The target is SiaC, a bacterial modulator of the biofilm formation regulator SiaD.

Target sequence: SYPENSYELFGQVIDWVERFLADGQRPLELDLRLLYLNTSSIKAMMDILDLLEEAHQGGRPVSLRWHYDRRNERVAELAEEFREDCSFPFAIPAHDE

Starting minibinder: NLVRAMRRDAERVARELAKERSPWDPLVIFAGPDENGNMVLFVVIRVKGVVEMFELREPSSHQ

A model of the two together, with the target as the first chain:
Amino acid sequence: SYPENSYELFGQVIDWVERFLADGQRPLELDLRLLYLNTSSIKAMMDILDLLEEAHQGGRPVSLRWHYDRRNERVAELAEEFREDCSFPFAIPAHDE
Amino acid sequence: NLVRAMRRDAERVARELAKERSPWDPLVIFAGPDENGNMVLFVVIRVKGVVEMFELREPSSHQ
Repeated sequence: SYPENSYELFGQVIDWVERFLADGQRPLELDLRLLYLNTSSIKAMMDILDLLEEAHQGGRPVSLRWHYDRRNERVAELAEEFREDCSFPFAIPAHDE
Repeated sequence: NLVRAMRRDAERVARELAKERSPWDPLVIFAGPDENGNMVLFVVIRVKGVVEMFELREPSSHQ
């Protein structure tokens, strides 16, 4: 499989988020349980988070919880980098295995 | 294996969301590799009290 396929796979999720945000004003809560991310998945997450930030700037209630396993602190470090560019509620809950 | 564990966790989340009352519409994404290293997603959503779960996989690549 090619690394770019992960971005295309997330495209279905991105499409859903776009349609959800374009219709109505219902609050959206995103909950991420990602075991690992490759470069393409990181690009997809950037796009999703940009959609959430735009919605937030427009007044829509949005929030994010990015779960990680304490044994894999690289996920938390990545999530913290994404959080720096977001202004909506963004939690990074740690879990023991 | 990891896919089976993710499916089990996604199904548990779906059952919990079906019991929960909340004004928020949750979108829960599980992502991880299958036995060949290809990405698999389990996506659980609840809209207007209806919970759905989707398993998303890449189409077969022949490399």

Every structure and binding outcome described here comes from computation rather than from experiment.

## Variant 1: D25G

The predicted effect of D25G on binding is strongly favorable. In the binder's first strand, D25 lies against target F20 and R26, forms a salt bridge with R26, and makes backbone hydrogen bonds to target P27 and E29. G25 gives these up for a hydrogen bond from its backbone to target D31.

Its neighbors shift too. Binder W24 leaves target P27 and picks up D31 and H67, the backbone of binder P23 bonds to target R65, and binder L27 loses its backbone bond to target E29. Glycine allows backbone angles that other residues cannot easily adopt, so it may relieve strain here, though the contacts alone do not explain so large a gain. D25G is carried forward.

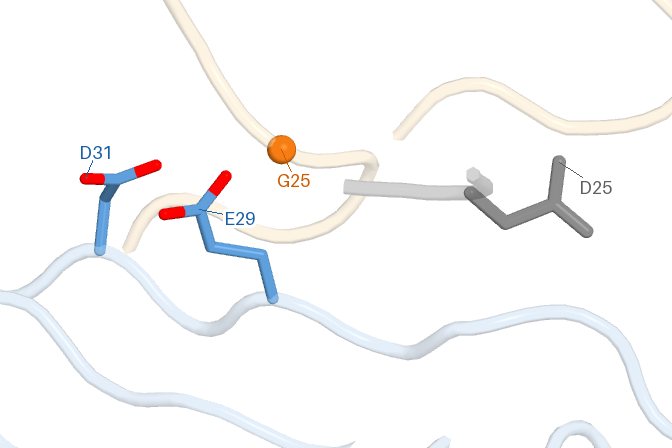
D25G near target E29 and D31, with the old binder laid onto the new pose, the old side chain in gray, the new residue in orange and the target's residues in blue. Each close-up shows one of several predicted models, with close polar atoms joined by dashes; some don't hold up in repeat predictions, and the text doesn't count them.

## Variant 2: P59K

Modelled in complex with the target, the P59K variant seems no different as a binder from the running best. The loop proline has no lasting contact with the target, and lysine only grazes target N5, apparently finding no partner for its charge. The mutation is not kept.

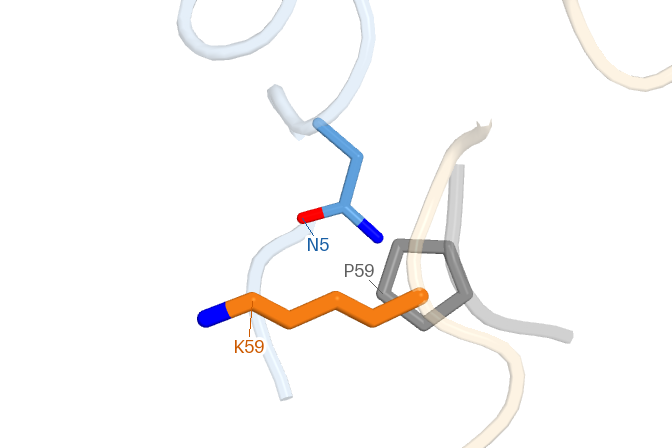
P59K shown with target N5.

## Variant 3: L41R

For the L41R variant, predicted binding shows a large loss relative to the running best. L41, in the binder's second strand, rests against L9 and F10 of a target helix. With arginine, the binder cannot be placed reliably, so there are no new contacts to interpret. The likely problem is the cost of burying a long, charged side chain against nonpolar residues. L41 stays.

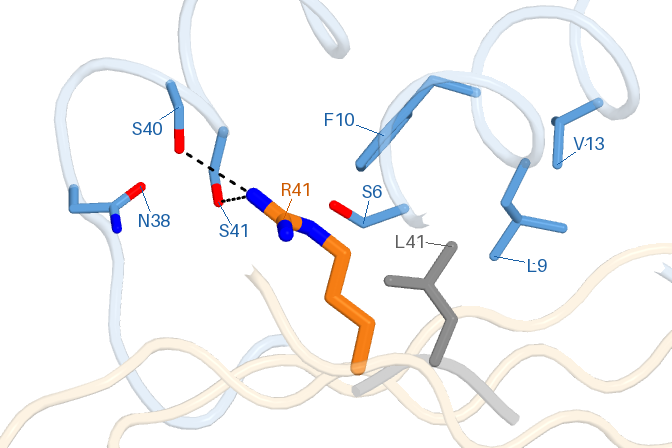
L41R with surrounding target residues, including L9, F10 and V13.

## Variant 4: L27R

Built from the running best, the L27R variant is predicted to be much the weaker binder. L27 has a double role in the first strand: its side chain meets target W16 and L30, while its backbone pairs with that of target D31. The arginine variant yields no trustworthy arrangement of the complex. A charge probably suits this hydrophobic patch poorly and may also upset the strand pairing, and the leucine is retained.

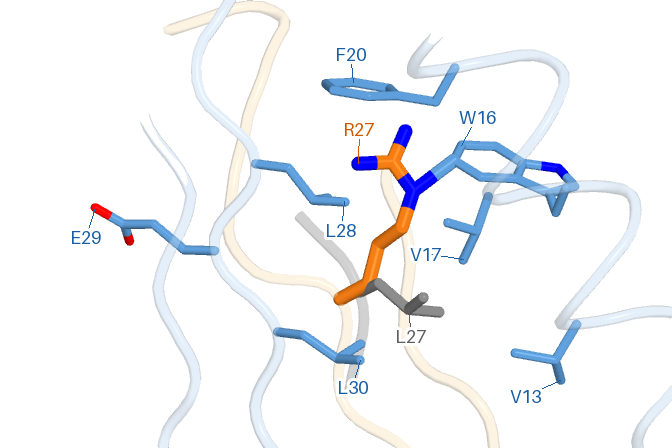
L27R among target residues including V13, W16, F20 and L30.

## Variant 5: L56M

For L56M, the computed call is worse than the running best. At this third-strand position, both leucine and methionine contact target L9 and Q12, and the variant even adds a contact between binder P59 and target E4. The contacts do not account for the loss, though the more flexible methionine may cost more to hold in place. The mutation is dropped.

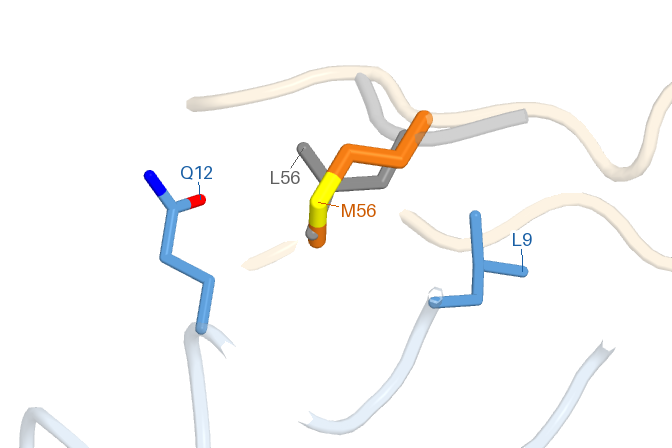
L56M beside target L9 and Q12.

## Variant 6: I45M

With I45M present, the binder's hold on the target is expected to loosen. I45 reaches from the second strand to target W16, and methionine keeps the same partner. One plausible reason for the loss is that isoleucine, being branched at its beta carbon, supports a strand better and offers the tryptophan ring a firmer surface. I45 remains.

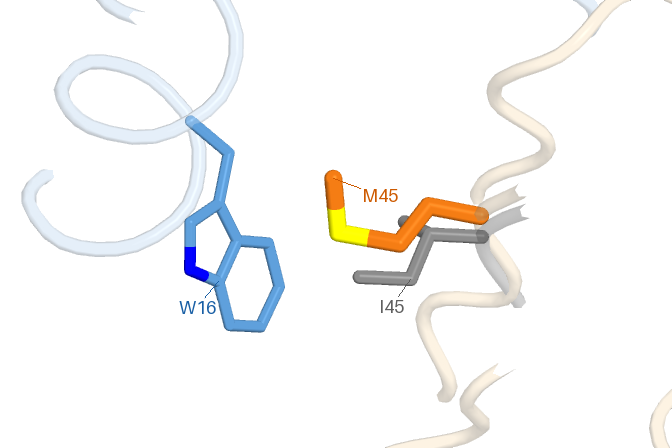
I45M next to target W16.

## Variant 7: E58Q

The modelled effect of E58Q on binding is detrimental. From a binder loop, E58 touches target N5 and hydrogen-bonds to both the backbone and side chain of target S6. Glutamine still touches N5 and bonds to its backbone, but the S6 bonds are gone. These target residues lie at the start of a helix, where exposed backbone NH groups tend to favor a carboxylate, so a neutral amide is probably a poorer match. E58 is kept.

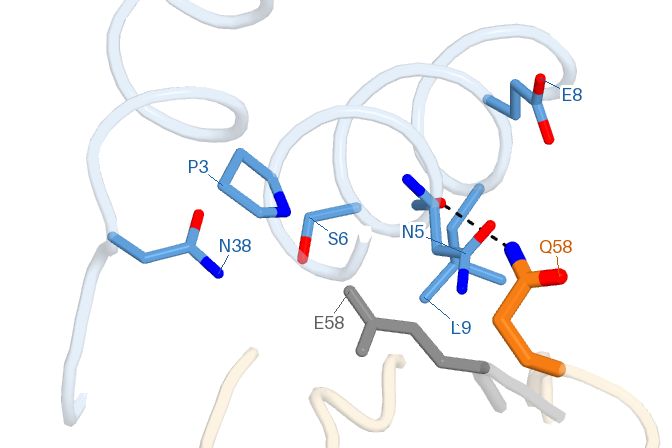
E58Q with nearby target residues, including N5, S6 and L9.

## Variant 8: P59Y

In the modelled complex, the P59Y variant appears to bind about as well as the running best. Neither proline nor tyrosine makes a persistent contact with the target, so the aromatic ring seems to add no useful interface. The running best is unchanged.

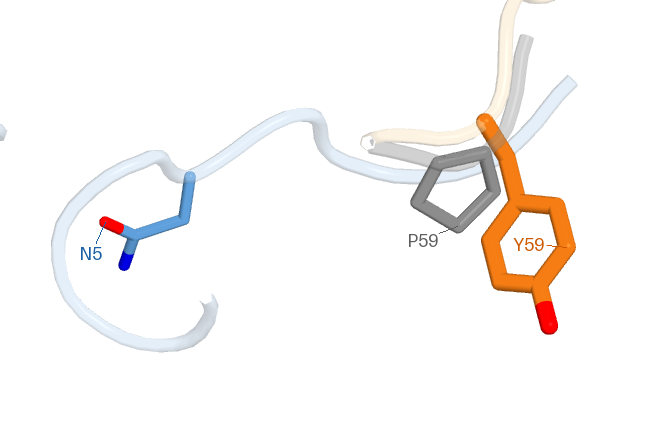
P59Y shown with target N5.

## Variant 9: K48D

Predicted binding for the K48D variant shows a gain over the running best. The loop lysine has no stable partner on the target, whereas aspartate forms a salt bridge with target R26. This is the arginine that binder D25 engaged in the starting design. The charge reversal plausibly recovers that attraction from a different position, and may also remove some repulsion between lysine and arginine. K48D is carried forward alongside D25G.

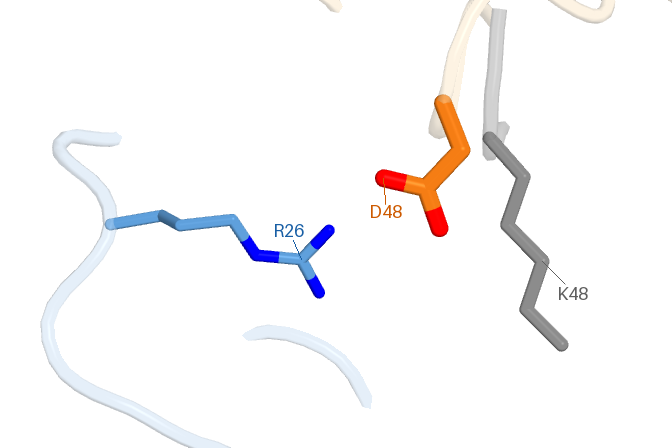
K48D beside target R26.

## Variant 10: F30A

The F30A variant, built from the updated running best, is the weaker binder in the prediction. F30 in the first strand lies against target R33. Alanine still touches that arginine, and R33 also gains a salt bridge with binder D9 and a contact with binder W24. These additions apparently do not make up for the phenyl ring, which offers an arginine far more surface than a methyl group does. F30 stays.

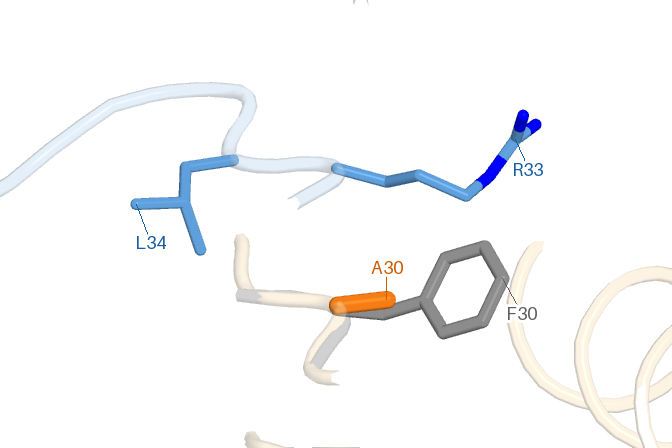
F30A with target R33 and L34.

## Variant 11: F30Y

On F30Y, the computed verdict is worse than the running best. Tyrosine sits against target R33 just as phenylalanine does, so the contacts leave the loss unexplained. Its hydroxyl gains no hydrogen bond to the target and may be costly to shield from water. Together with F30A, this suggests a preference for an unsubstituted ring. The mutation is discarded.

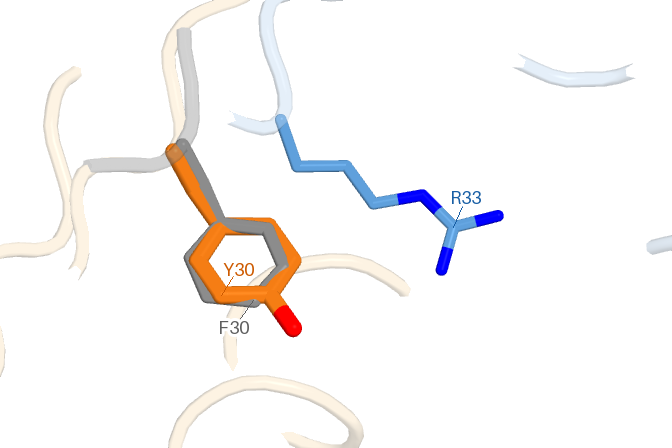
F30Y next to target R33.

## Variant 12: E58L

Once E58L is in place, the binder's grip is predicted to weaken. Leucine spreads over target E4, N5, E8 and L9, but its side chain cannot make the hydrogen bonds that glutamate forms with target S6. Both replacements at this position lose those bonds and both fare worse, which suggests that the specific polar interaction is worth more than broader contact. The glutamate is retained.

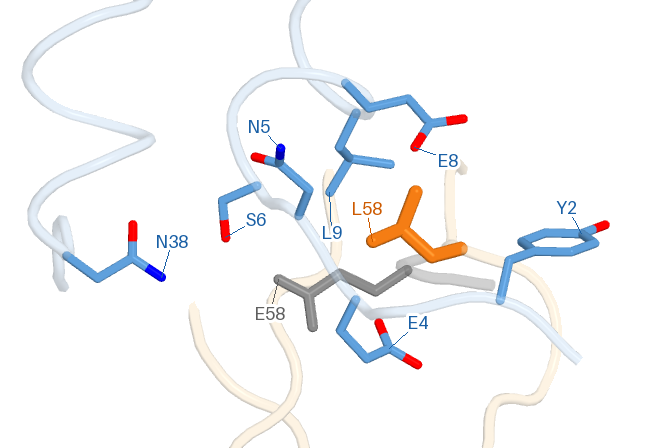
E58L among target residues including E4, N5, S6, E8 and L9.

## Variant 13: L27V

The computed effect of L27V on binding is strongly detrimental. Valine preserves the contacts with target W16 and L30 and the backbone bond to target D31, and binder A31 gains a contact with target L34. Nothing in that pattern explains such a drop. Valine is a carbon shorter and may touch the same residues without filling the space between them. Taken with L27R, this points to a need for both nonpolar character and adequate reach. L27 remains.

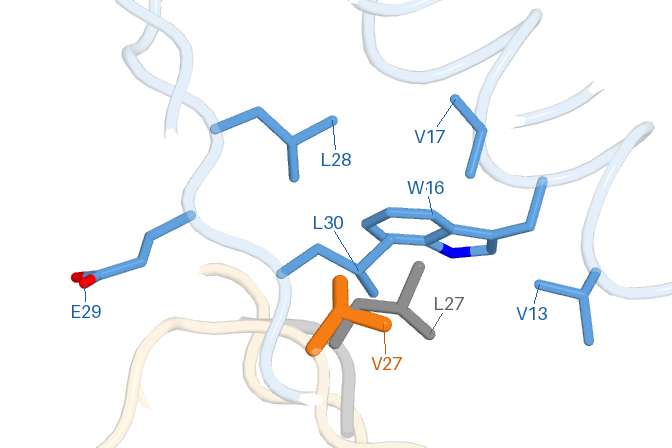
L27V with target residues including V13, W16 and L30.

## Variant 14: L2M

Modelled with the target, the L2M variant seems to bind no differently from the running best. Both side chains reach from the binder's first helix to target L35, so this contact appears to accept either. Binder E58 loses its bond to the backbone of target S6, without an evident net cost. The mutation is not adopted.

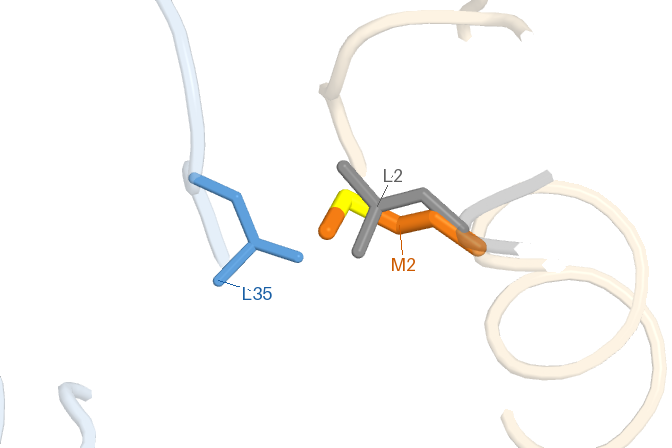
L2M beside target L35.

## Variant 15: H62L

For the H62L variant, predicted binding is at parity with the running best. This loop position near the binder's C terminus has no consistent target contact as either histidine or leucine, so the added hydrophobic surface apparently goes unused. Binder E58 no longer presses against target S6, with little apparent consequence. H62 stays.

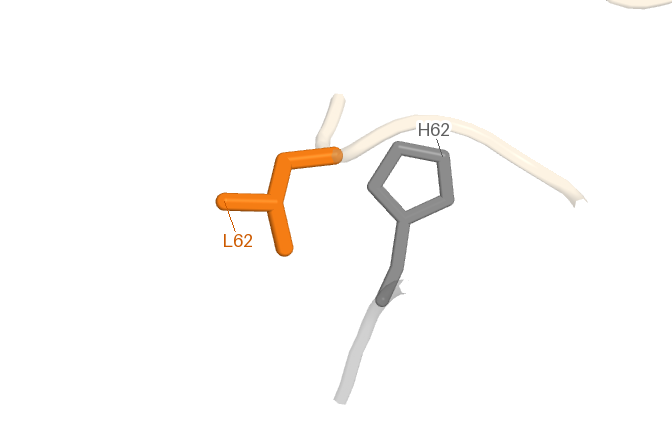
H62L with the old binder laid onto the new pose and no target residue close enough to draw.

## Variant 16: P26V

Made from the running best, the P26V variant is predicted to be the stronger binder. P26 in the first strand rests on target E29, while valine only brushes target L28 and E29, so its own contacts are an unlikely source of the gain.

The larger change is nearby. Binder W24 leaves target D31 and H67 to settle against P27, L28 and E29, and binder P23 loses its backbone bond to target R65. Proline lacks a backbone NH and fits poorly in a regular strand, whereas valine favors one, so the mutation may let this segment align better with the target's strand. P26V is carried forward.

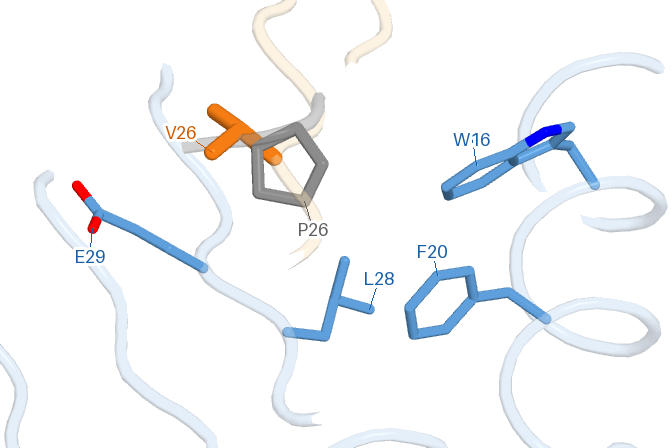
P26V with target W16, F20, L28 and E29.

## Variant 17: P59R

The computed call for P59R is no difference from the running best. Like proline, arginine forms no sustained contact with the target. With lysine and tyrosine also neutral here, this side chain seems to contribute little to the interface. P59 is retained.

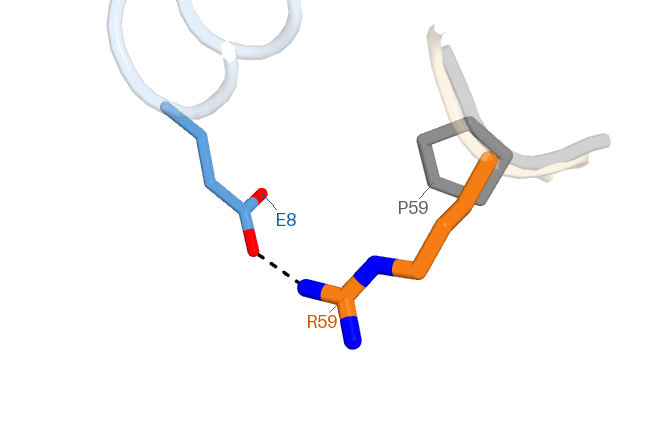
P59R shown with target E8.

## The overall best

The best design combines D25G, P26V and K48D: NLVRAMRRDAERVARELAKERSPWGVLVIFAGPDENGNMVLFVVIRVDGVVEMFELREPSSHQ

It is predicted to bind far better than the starting design, and its interface is modelled with confidence. In this model, binder G25 pairs with the backbone of target P27 and E29, and binder L27 again bonds to target E29, so the strand pairing lost with D25G is present once more.

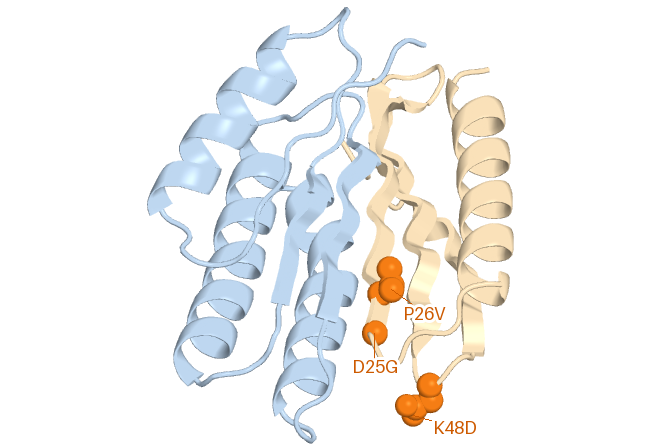
The whole final complex, with the target in pale blue, the binder in pale orange and the side chains that differ from the start as orange spheres.

## What SiaC wants from a binder

The predictions favor a binder strand that pairs with the target backbone from P27 to L35, here through binder G25, L27, I29 and A31. At its start, glycine is preferred to aspartate at position 25 and, with that glycine present, valine to proline at 26, probably for their backbone preferences.

Beside that strand, the models favor well-fitted nonpolar side chains: binder L27 against target V13, W16 and L30, binder L41 against target L9 and F10, binder I45 against target W16, and binder L56 against target L9 and Q12. Binder F30 suits target R33 better than alanine or tyrosine does. Binder M6, W24, V28, I29, P33, M39 and V47 also contribute surface, although no mutation tests them.

In the binder's loops, the predictions favor acidic residues, with D48 facing target R26 and E58 bonding to target S6. They argue against arginine at binder position 27 or 41, shortening L27 to valine, methionine at 45 or 56, and trading the E58 carboxylate for an amide or a nonpolar group. The mutations tried at binder positions 2, 59 and 62 leave predicted binding about the same.